Interviewer: The target is immunity protein Imm1 from Lentzea: MTNSLSVWYFRDVDDDDEPVAVYTAAALDALLDDVLANHQPHPTVVVADGRPTVGALGLPDHQLKFATDRESGTAALYLMDAQARRAWTTKSEPATATLWLDRDADVAFPSDSVVSLAQLREALHEFMRTAERPTCVQWQEFDVF

The starting design is an 82-residue minibinder: MEFKDIAEKIKIKVVGEENAKEVKEAIKEFREEYKEKPSEEEITDFLREIMKSMKEKGKRPEYSGHLTIIYLELEDILKEKQ

A model of the two together, with the target as the first chain:
């Protein structure tokens, strides 16, 4: 019924590069609270564990990323789907907040991708259930293929 | 062009914080100009080297979606007709 998620984010834990496993909706809510309670220098990465991998290194066939700003109550989401050979960000009215999609590459989320933290939470719960692009938010294509 | 030439360009871009468009253009150039296809093992070893280089610089490879995209683009080369 519900997929488990593997989530990479920054915590007050030294040298731990392993993802956090999320098995329940309650654990997802707790994880999101923890994301917001800590400084996130990079977007949070989410993988649905039930999806296939590609190649000998076991690369995920998808990647969901989100960035947050607790002070403004905003977020943005990105989804890449290797089976579709497409990627998307959320779509909204333009906003002035800057959220980072890839801090190492200086790639910002589009100015029209900002959603509320409540929308982020709803989208992640839907993603946990379906492992597919959430329908509770709007999306626009993002060129990475 | 040889796979090692494009592998070096891609490694520099991913590890050196260049953007995804430049990586895609380097792969496209290779697809148009290669003389020999890389093997599955060469592609896998290349990706492993990128992941190792990222970790050595304190980066987390799982934060970069480029690896899956790079893999798929290189795998398309293996699937092209002889």
């Amino acid at each position: 019924m519900t997929n488990s998620l593997s989530v990479w984010y920054f915590r007050d834990v030294d040298d731990d590069d392993e993802p956090v496993a999320v098995y329940t909706a309650a654990a997802l809510d707790a994880l999101l609270d923890d994301v917001l309670a800590n400084h996130q220098p990079h977007p949070t990465v989410v993988v649905a564990d039930g999806r296939p991998t590609v190649g000998a290194l076991g690369l995920p066939d998808h990647q969901l990323k989100f960035a947050t700003d607790r002070e403004s109550g905003t977020a943005a989401l990105y989804l890449m789907d290797a089976q579709a050979r497409r990627a998307w960000t959320t779509k909204s009215e333009p906003a002035t907040a800057t959220l980072w999609l890839d801090r190492d590459a200086d790639v910002a989320f589009p100015s029209d991708s900002v959603v509320s933290l409540a929308q982020l939470r709803e989208a992640l719960h839907e993603f946990m259930r379906t492992a597919e692009r959430p329908t509770c938010v709007q999306w626009q294509e993002f060129d990475v293929f | 062009m040889e796979f090692k030439d494009i592998a070096e360009k891609i490694k520099i871009k991913v590890v050196g914080e260049e953007n995804a468009k430049e990586v895609k253009e380097a792969i496209k150039e290779f697809r148009e100009e290669y003389k020999e296809k890389p093997s599955e093992e060469e592609i896998t070893d290349f990706l492993r080297e990128i992941m190792k280089s990222m970790k050595e610089k304190g980066k987390r490879p799982e934060y970069s979606g480029h690896l899956t995209i790079i893999y798929l683009e290189l795998e398309d080369i293996l699937k092209e007709k002889q």

Where do they meet?

Designer: A binder loop runs along target Gln63 and Lys65, setting its own Tyr63 against target Trp8, Phe10, His42 and Val45. The binder's fourth helix covers target Val54, Leu59, Met80, Ala82, Val144 and Phe145, and forms a salt bridge with target Arg85. Its third helix rests on target Leu57. These structures and all the binding outcomes are computed, not measured.

Interviewer: Each round makes swaps in the parent, the best binder so far. What comes of methionine in place of Asn19 and lysine in place of Tyr63?

Designer: Predicted binding is essentially unchanged, so the parent stays. Lys63 keeps target Trp8 but loses the ring's packing on Phe10, His42 and Val45, while Met19 reaches target Val107. Gain and loss may cancel.

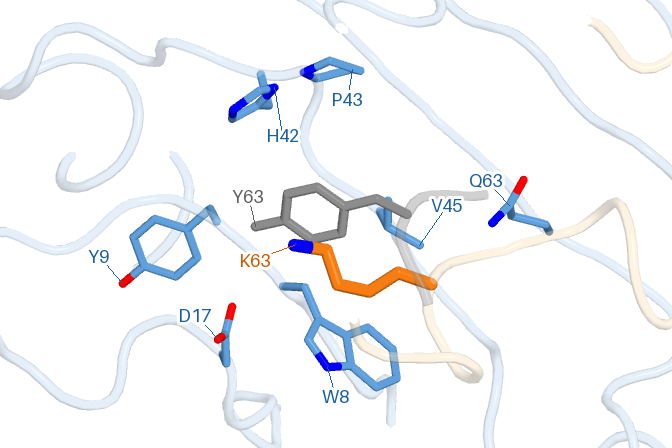
Lysine in place of Tyr63 near target Trp8, His42 and Val45, with the old side chain gray, the new orange and target residues blue. The close-ups each come from a single predicted structure, whose polar contacts are dashed; some don't hold up in repeat predictions, and the text doesn't count them.

Interviewer: And asparagine in place of Ile69, with leucine in place of Tyr71?

Designer: Predicted affinity holds about level, and neither is kept. Asn69 retains target Phe145 but loses Val144; Leu71 retains target Val54 and Leu59 but loses Gly55. Other binder residues pick up packing nearby, perhaps compensating.

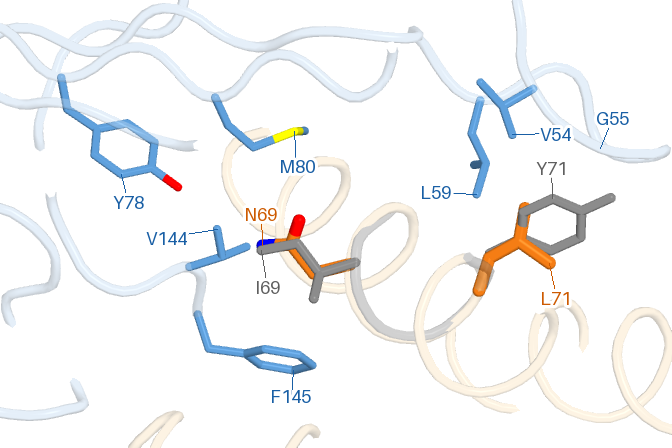
Leucine in place of Tyr71 and asparagine in place of Ile69, near target Val54, Leu59 and Phe145.

Interviewer: What about methionine in place of Leu67, and valine in place of both Thr68 and Leu72?

Designer: The calculation has no real preference, so the parent stands. Val68 trades threonine's hydrogen bond to the target Pro60 backbone for more hydrophobic contact. Met67 meets target Leu59, and Val72 exchanges target Ala82 for Phe145.

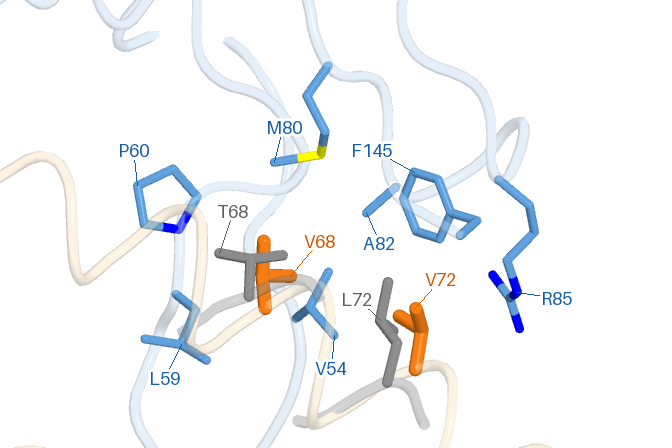
Valine in place of Thr68 and Leu72, near target Pro60, Met80 and Arg85.

Interviewer: Lysine in place of Glu17, and tyrosine in place of Thr44?

Designer: The modelled interaction is about as strong, and both are dropped. Lys17 removes a negative charge beside target Asp104, and Tyr44 hydrogen-bonds to the target Ala56 backbone. However, binder Tyr63 loses target Phe10 and His42, possibly offsetting that.

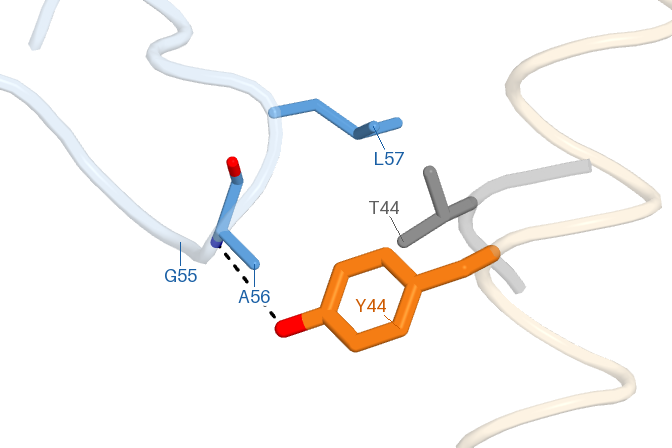
Tyrosine in place of Thr44, near target Ala56 and Leu57.

Interviewer: How about tryptophan in place of Asn19, with leucine in place of Ile69?

Designer: Predicted affinity hardly moves, leaving the parent in place. Trp19 spreads over target Asp102, Ala105, Val107 and Val144, where asparagine only grazes Ala105. Leu69 loses target Val144, and the added contact brings no net benefit.

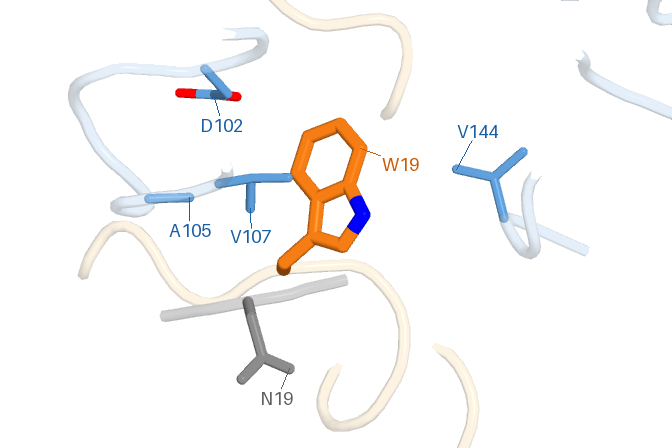
Tryptophan in place of Asn19, near target Asp102, Val107 and Val144.

Interviewer: Tyrosine in place of Ile69, and threonine in place of Tyr71?

Designer: Predicted binding is reduced. Tyr69 loses target Val144, and Thr71 holds only target Val54. Leucine at 71 also reaches target Leu59 and is tolerated, so threonine may be too short or polar, though either swap could be responsible.

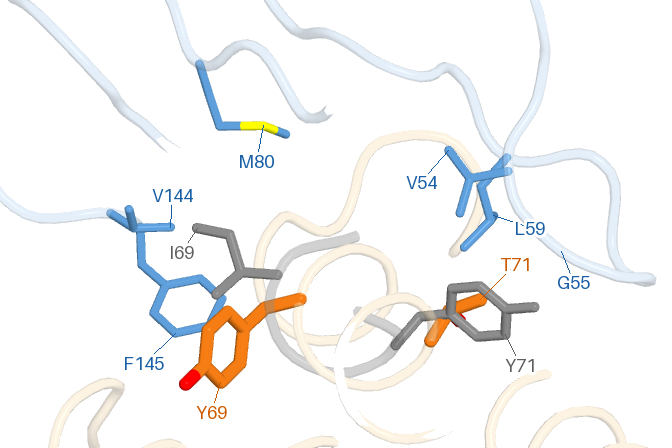
Threonine in place of Tyr71 and tyrosine in place of Ile69, near target Val54, Leu59 and Phe145.

Interviewer: What follows from alanine in place of Glu62, lysine in place of Leu67 and isoleucine in place of Glu73?

Designer: That is a poorer predicted binder. Ala62 gives up glutamate's packing and hydrogen bond with target Trp8, plus a backbone bond to target Gln63. The binder shifts, and its Tyr63 loses much of its packing, suggesting an unseated loop.

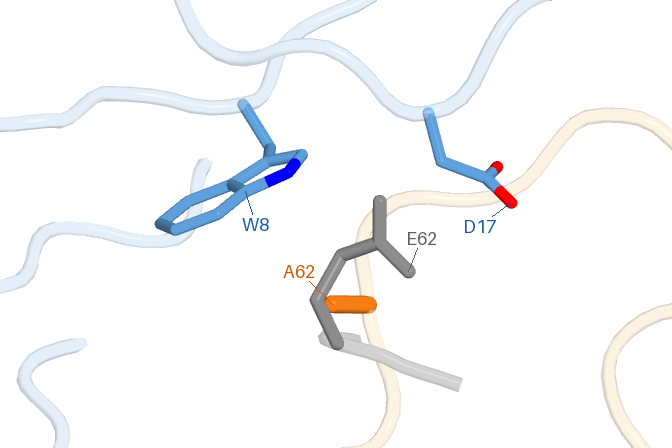
Alanine in place of Glu62, near target Trp8 and Asp17.

Interviewer: Glycine in place of Glu17, with valine in place of Leu78?

Designer: Predicted affinity rises, and this becomes the parent. Gly17 removes the like charge near target Asp104, while position 78 makes no lasting target contact. Binder Leu47 replaces Arg48 against target Leu57. Relieved repulsion is plausible, but the round with lysine at 17 shows no gain, so glycine's flexibility or the valine may matter.

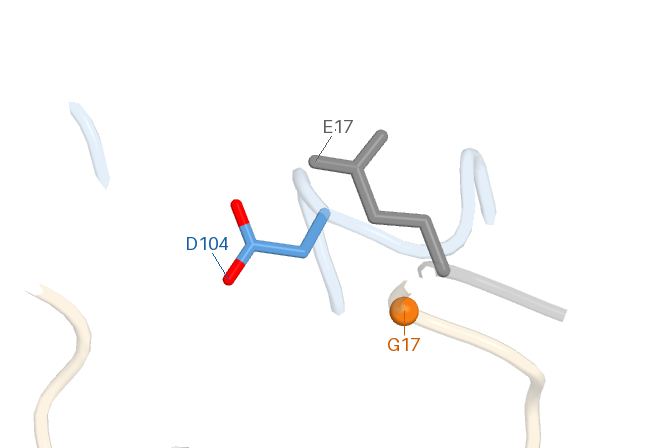
Glycine in place of Glu17, near target Asp104.

Interviewer: And leucine in place of Arg60, with tyrosine in place of Glu62?

Designer: Predicted binding is much the same, so neither carries forward. Leu60 forfeits salt bridges to target Asp16 and Asp17. Tyr62 moves from target Trp8 to His42 and Val45, and binder Lys59 pairs with target Asp104, perhaps balancing the loss.

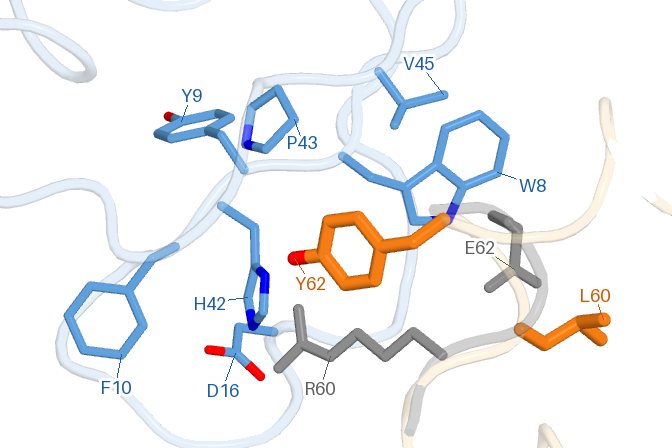
Tyrosine in place of Glu62 and leucine in place of Arg60, near target Trp8, Asp16 and His42.

Interviewer: Alanine in place of Asn19, and isoleucine in place of Leu72?

Designer: The pair is favored by the calculation and joins the parent. Ile72 lies against target Ala82 and Arg85 just as leucine does, and position 19 still only brushes the target. The contacts don't explain this gain.

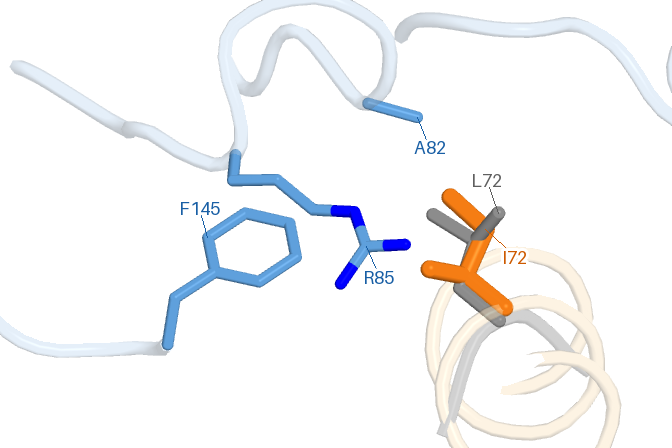
Isoleucine in place of Leu72, near target Ala82 and Arg85.

Interviewer: What about serine in place of Leu47, tyrosine in place of Arg60 and tryptophan in place of Tyr71?

Designer: Predicted affinity falls sharply. Ser47 and binder Thr44 both lose packing on target Leu57, and Tyr60 leaves target Asp17. Trp71 keeps tyrosine's partners and adds target Leu59. Poorer cover of the target's hydrophobic Leu57 may contribute, but no swap is isolated.

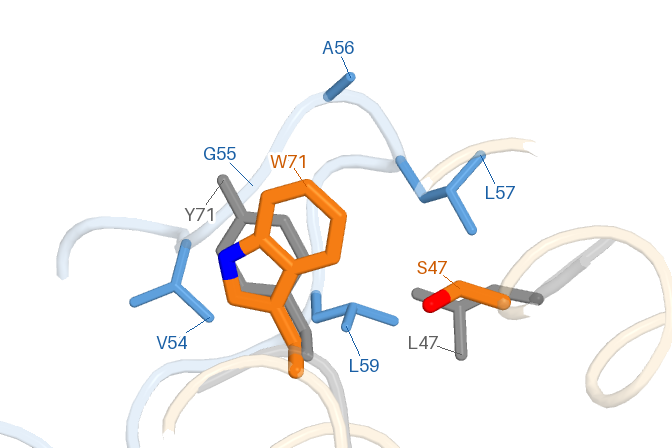
Tryptophan in place of Tyr71 and serine in place of Leu47, near target Val54, Leu57 and Leu59.

Interviewer: Arginine in place of Lys21, with lysine in place of both Met51 and Arg60?

Designer: There is little change in predicted binding, and the parent stays. Arg21 loses a salt bridge to target Asp143, while Lys60 makes one with target Asp17, possibly an even trade. Lys51 sits clear of the target.

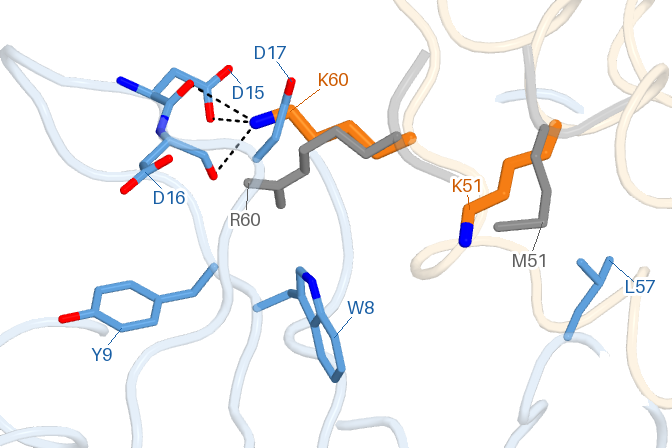
Lysine in place of Arg60 and Met51, near target Asp16, Asp17 and Leu57.

Interviewer: Lysine in place of Ala19, and glutamate in place of both Ala20 and Asp76?

Designer: The modelled interaction gets much weaker. Glu76 preserves the salt bridge to target Arg85, but Lys19 and Glu20 press against target Val107 and Val144 respectively. Charged groups are costly to strip of water, which may explain trouble on this hydrophobic patch.

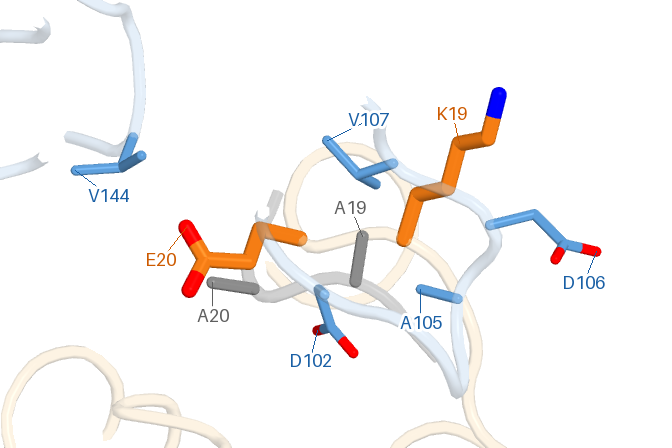
Lysine in place of Ala19 and glutamate in place of Ala20, near target Val107 and Val144.

Interviewer: How about asparagine in place of Glu18, isoleucine in place of Ala20 and tyrosine in place of Gly65?

Designer: Predicted binding is improved, and all three enter the parent. Where glycine offers just a backbone bond to target Gln63, Tyr65 nestles among target Tyr78, Leu101, Asp102, Val107 and Val144, its backbone bonding to Asp102. Ile20 closes onto target Val144, while Asn18 stays peripheral. Filling this largely hydrophobic surface probably helps, though the credit can't be divided.

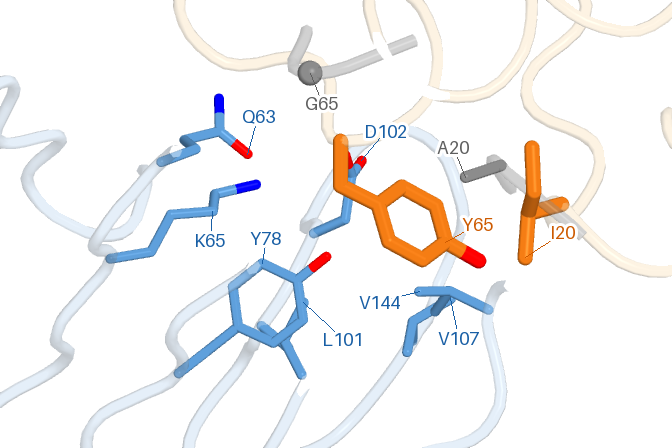
Tyrosine in place of Gly65 and isoleucine in place of Ala20, near target Tyr78, Leu101 and Val144.

Interviewer: Tyrosine in place of Lys59, and phenylalanine in place of Ile69?

Designer: This is a far poorer predicted binder. Tyr59 still touches target Asp104 but lacks the complementary charge. Phe69 loses target Met80, and binder Lys24 loses packing on target Phe145, so the rigid ring may fit less well than isoleucine.

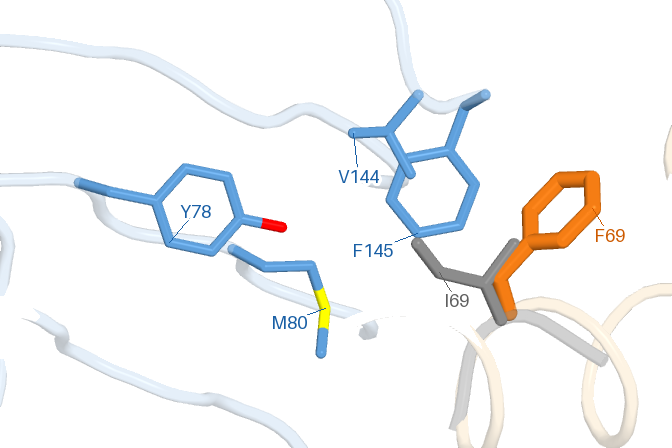
Phenylalanine in place of Ile69, near target Met80, Val144 and Phe145.

Interviewer: What of glycine in place of Tyr65, aspartate in place of His66 and tyrosine in place of Leu67?

Designer: Predicted affinity falls. Gly65 surrenders the ring's packing, and Asp66 brings a negative charge close to target Asp102. Both plausibly hurt, despite Tyr67 settling on target Leu59.

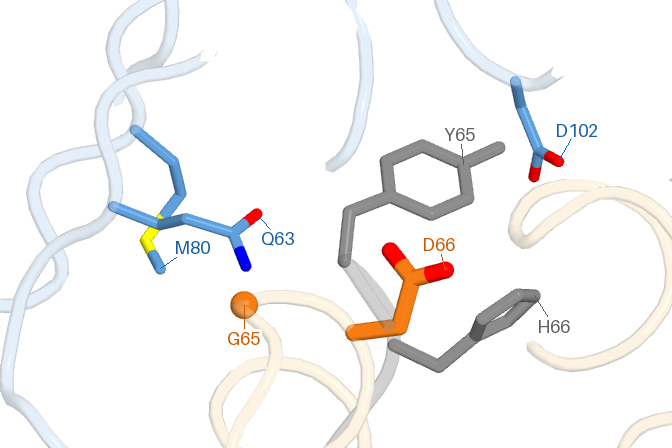
Glycine in place of Tyr65 and aspartate in place of His66, near target Gln63, Met80 and Asp102, with the old binder overlaid on the new pose.

Interviewer: Histidine in place of Tyr63, with leucine in place of Thr68?

Designer: They are strongly disfavored by the calculation. His63 keeps target Val45 but loses Trp8, Phe10, His42, Pro43 and a hydrogen bond to the target Tyr9 backbone. Leu68 adds packing but cannot bond to target Pro60. Valine there is tolerated without that bond, so I suspect the lost tyrosine or leucine's bulk.

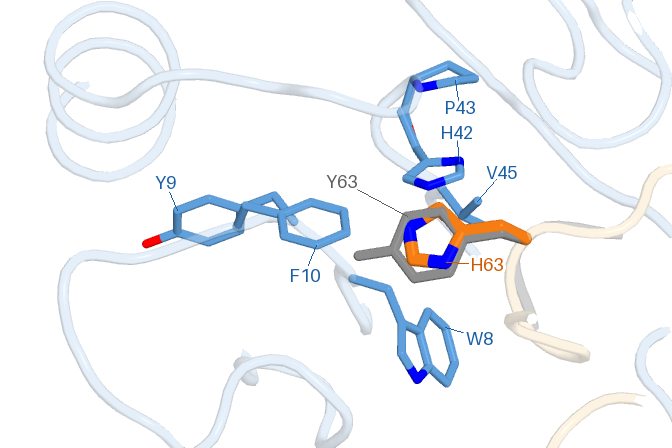
Histidine in place of Tyr63, near target Trp8, Phe10 and Val45.

Interviewer: Methionine in place of Tyr63, tryptophan in place of His66 and histidine in place of Tyr71?

Designer: Predicted binding is greatly reduced. Met63 loses target His42, Pro43 and the bond to Tyr9; His71 loses target Gly55; Trp66 merely skims target Asp102. Binder Ile20 also slips off target Val144, so the damage may be distributed.

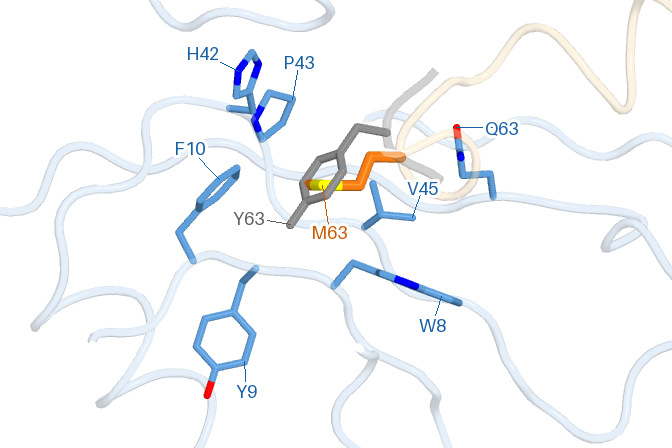
Methionine in place of Tyr63, near target Trp8, Tyr9 and His42.

Interviewer: Which design comes out best?

Designer: The parent carrying Gly17, Asn18, Ala19, Ile20, Tyr65, Ile72 and Val78. It is a far better predicted binder than the start, with a confidently modelled interface: MEFKDIAEKIKIKVVGGNAIKEVKEAIKEFREEYKEKPSEEEITDFLREIMKSMKEKGKRPEYSYHLTIIYIELEDIVKEKQ

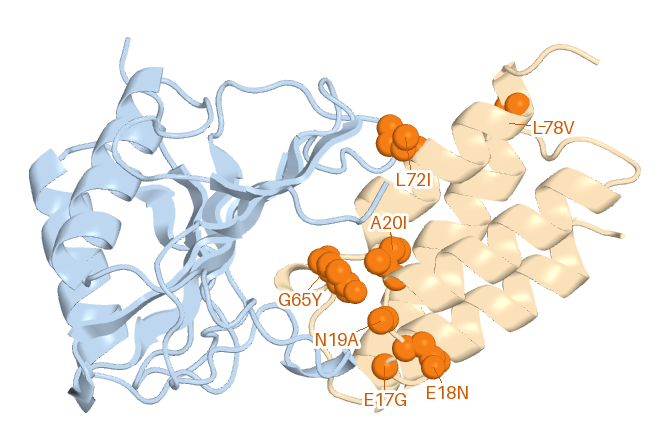
The final complex, with the target pale blue, the binder pale orange and side chains that differ from the start as orange spheres.

Interviewer: So what does this target want from a binder?

Designer: The predictions favor a loop that bonds through its backbone to target Gln63 and Lys65 and carries two tyrosines: Tyr63 against target Trp8, Phe10 and His42, and Tyr65 against target Tyr78, Leu101 and Val107. Lysine at 63 is tolerated early, but both later designs lacking that tyrosine fare far worse.

Around the loop, they favor isoleucine at binder positions 20, 69 and 72, a compact residue at 68, and tyrosine or leucine at 71, with the third helix covering target Leu57. Binder Glu62 rests on target Trp8. At the edges, a positive residue at 60 suits target Asp16 and Asp17, though it seems dispensable, and binder Asp76 pairs with target Arg85.

Since the swaps come in groups, the cautions are inferences. The predictions argue against acids beside target Asp102 or Asp104, charges at binder positions 19 and 20, aromatic rings at 69, and small side chains at 47, 62, 65 or 71.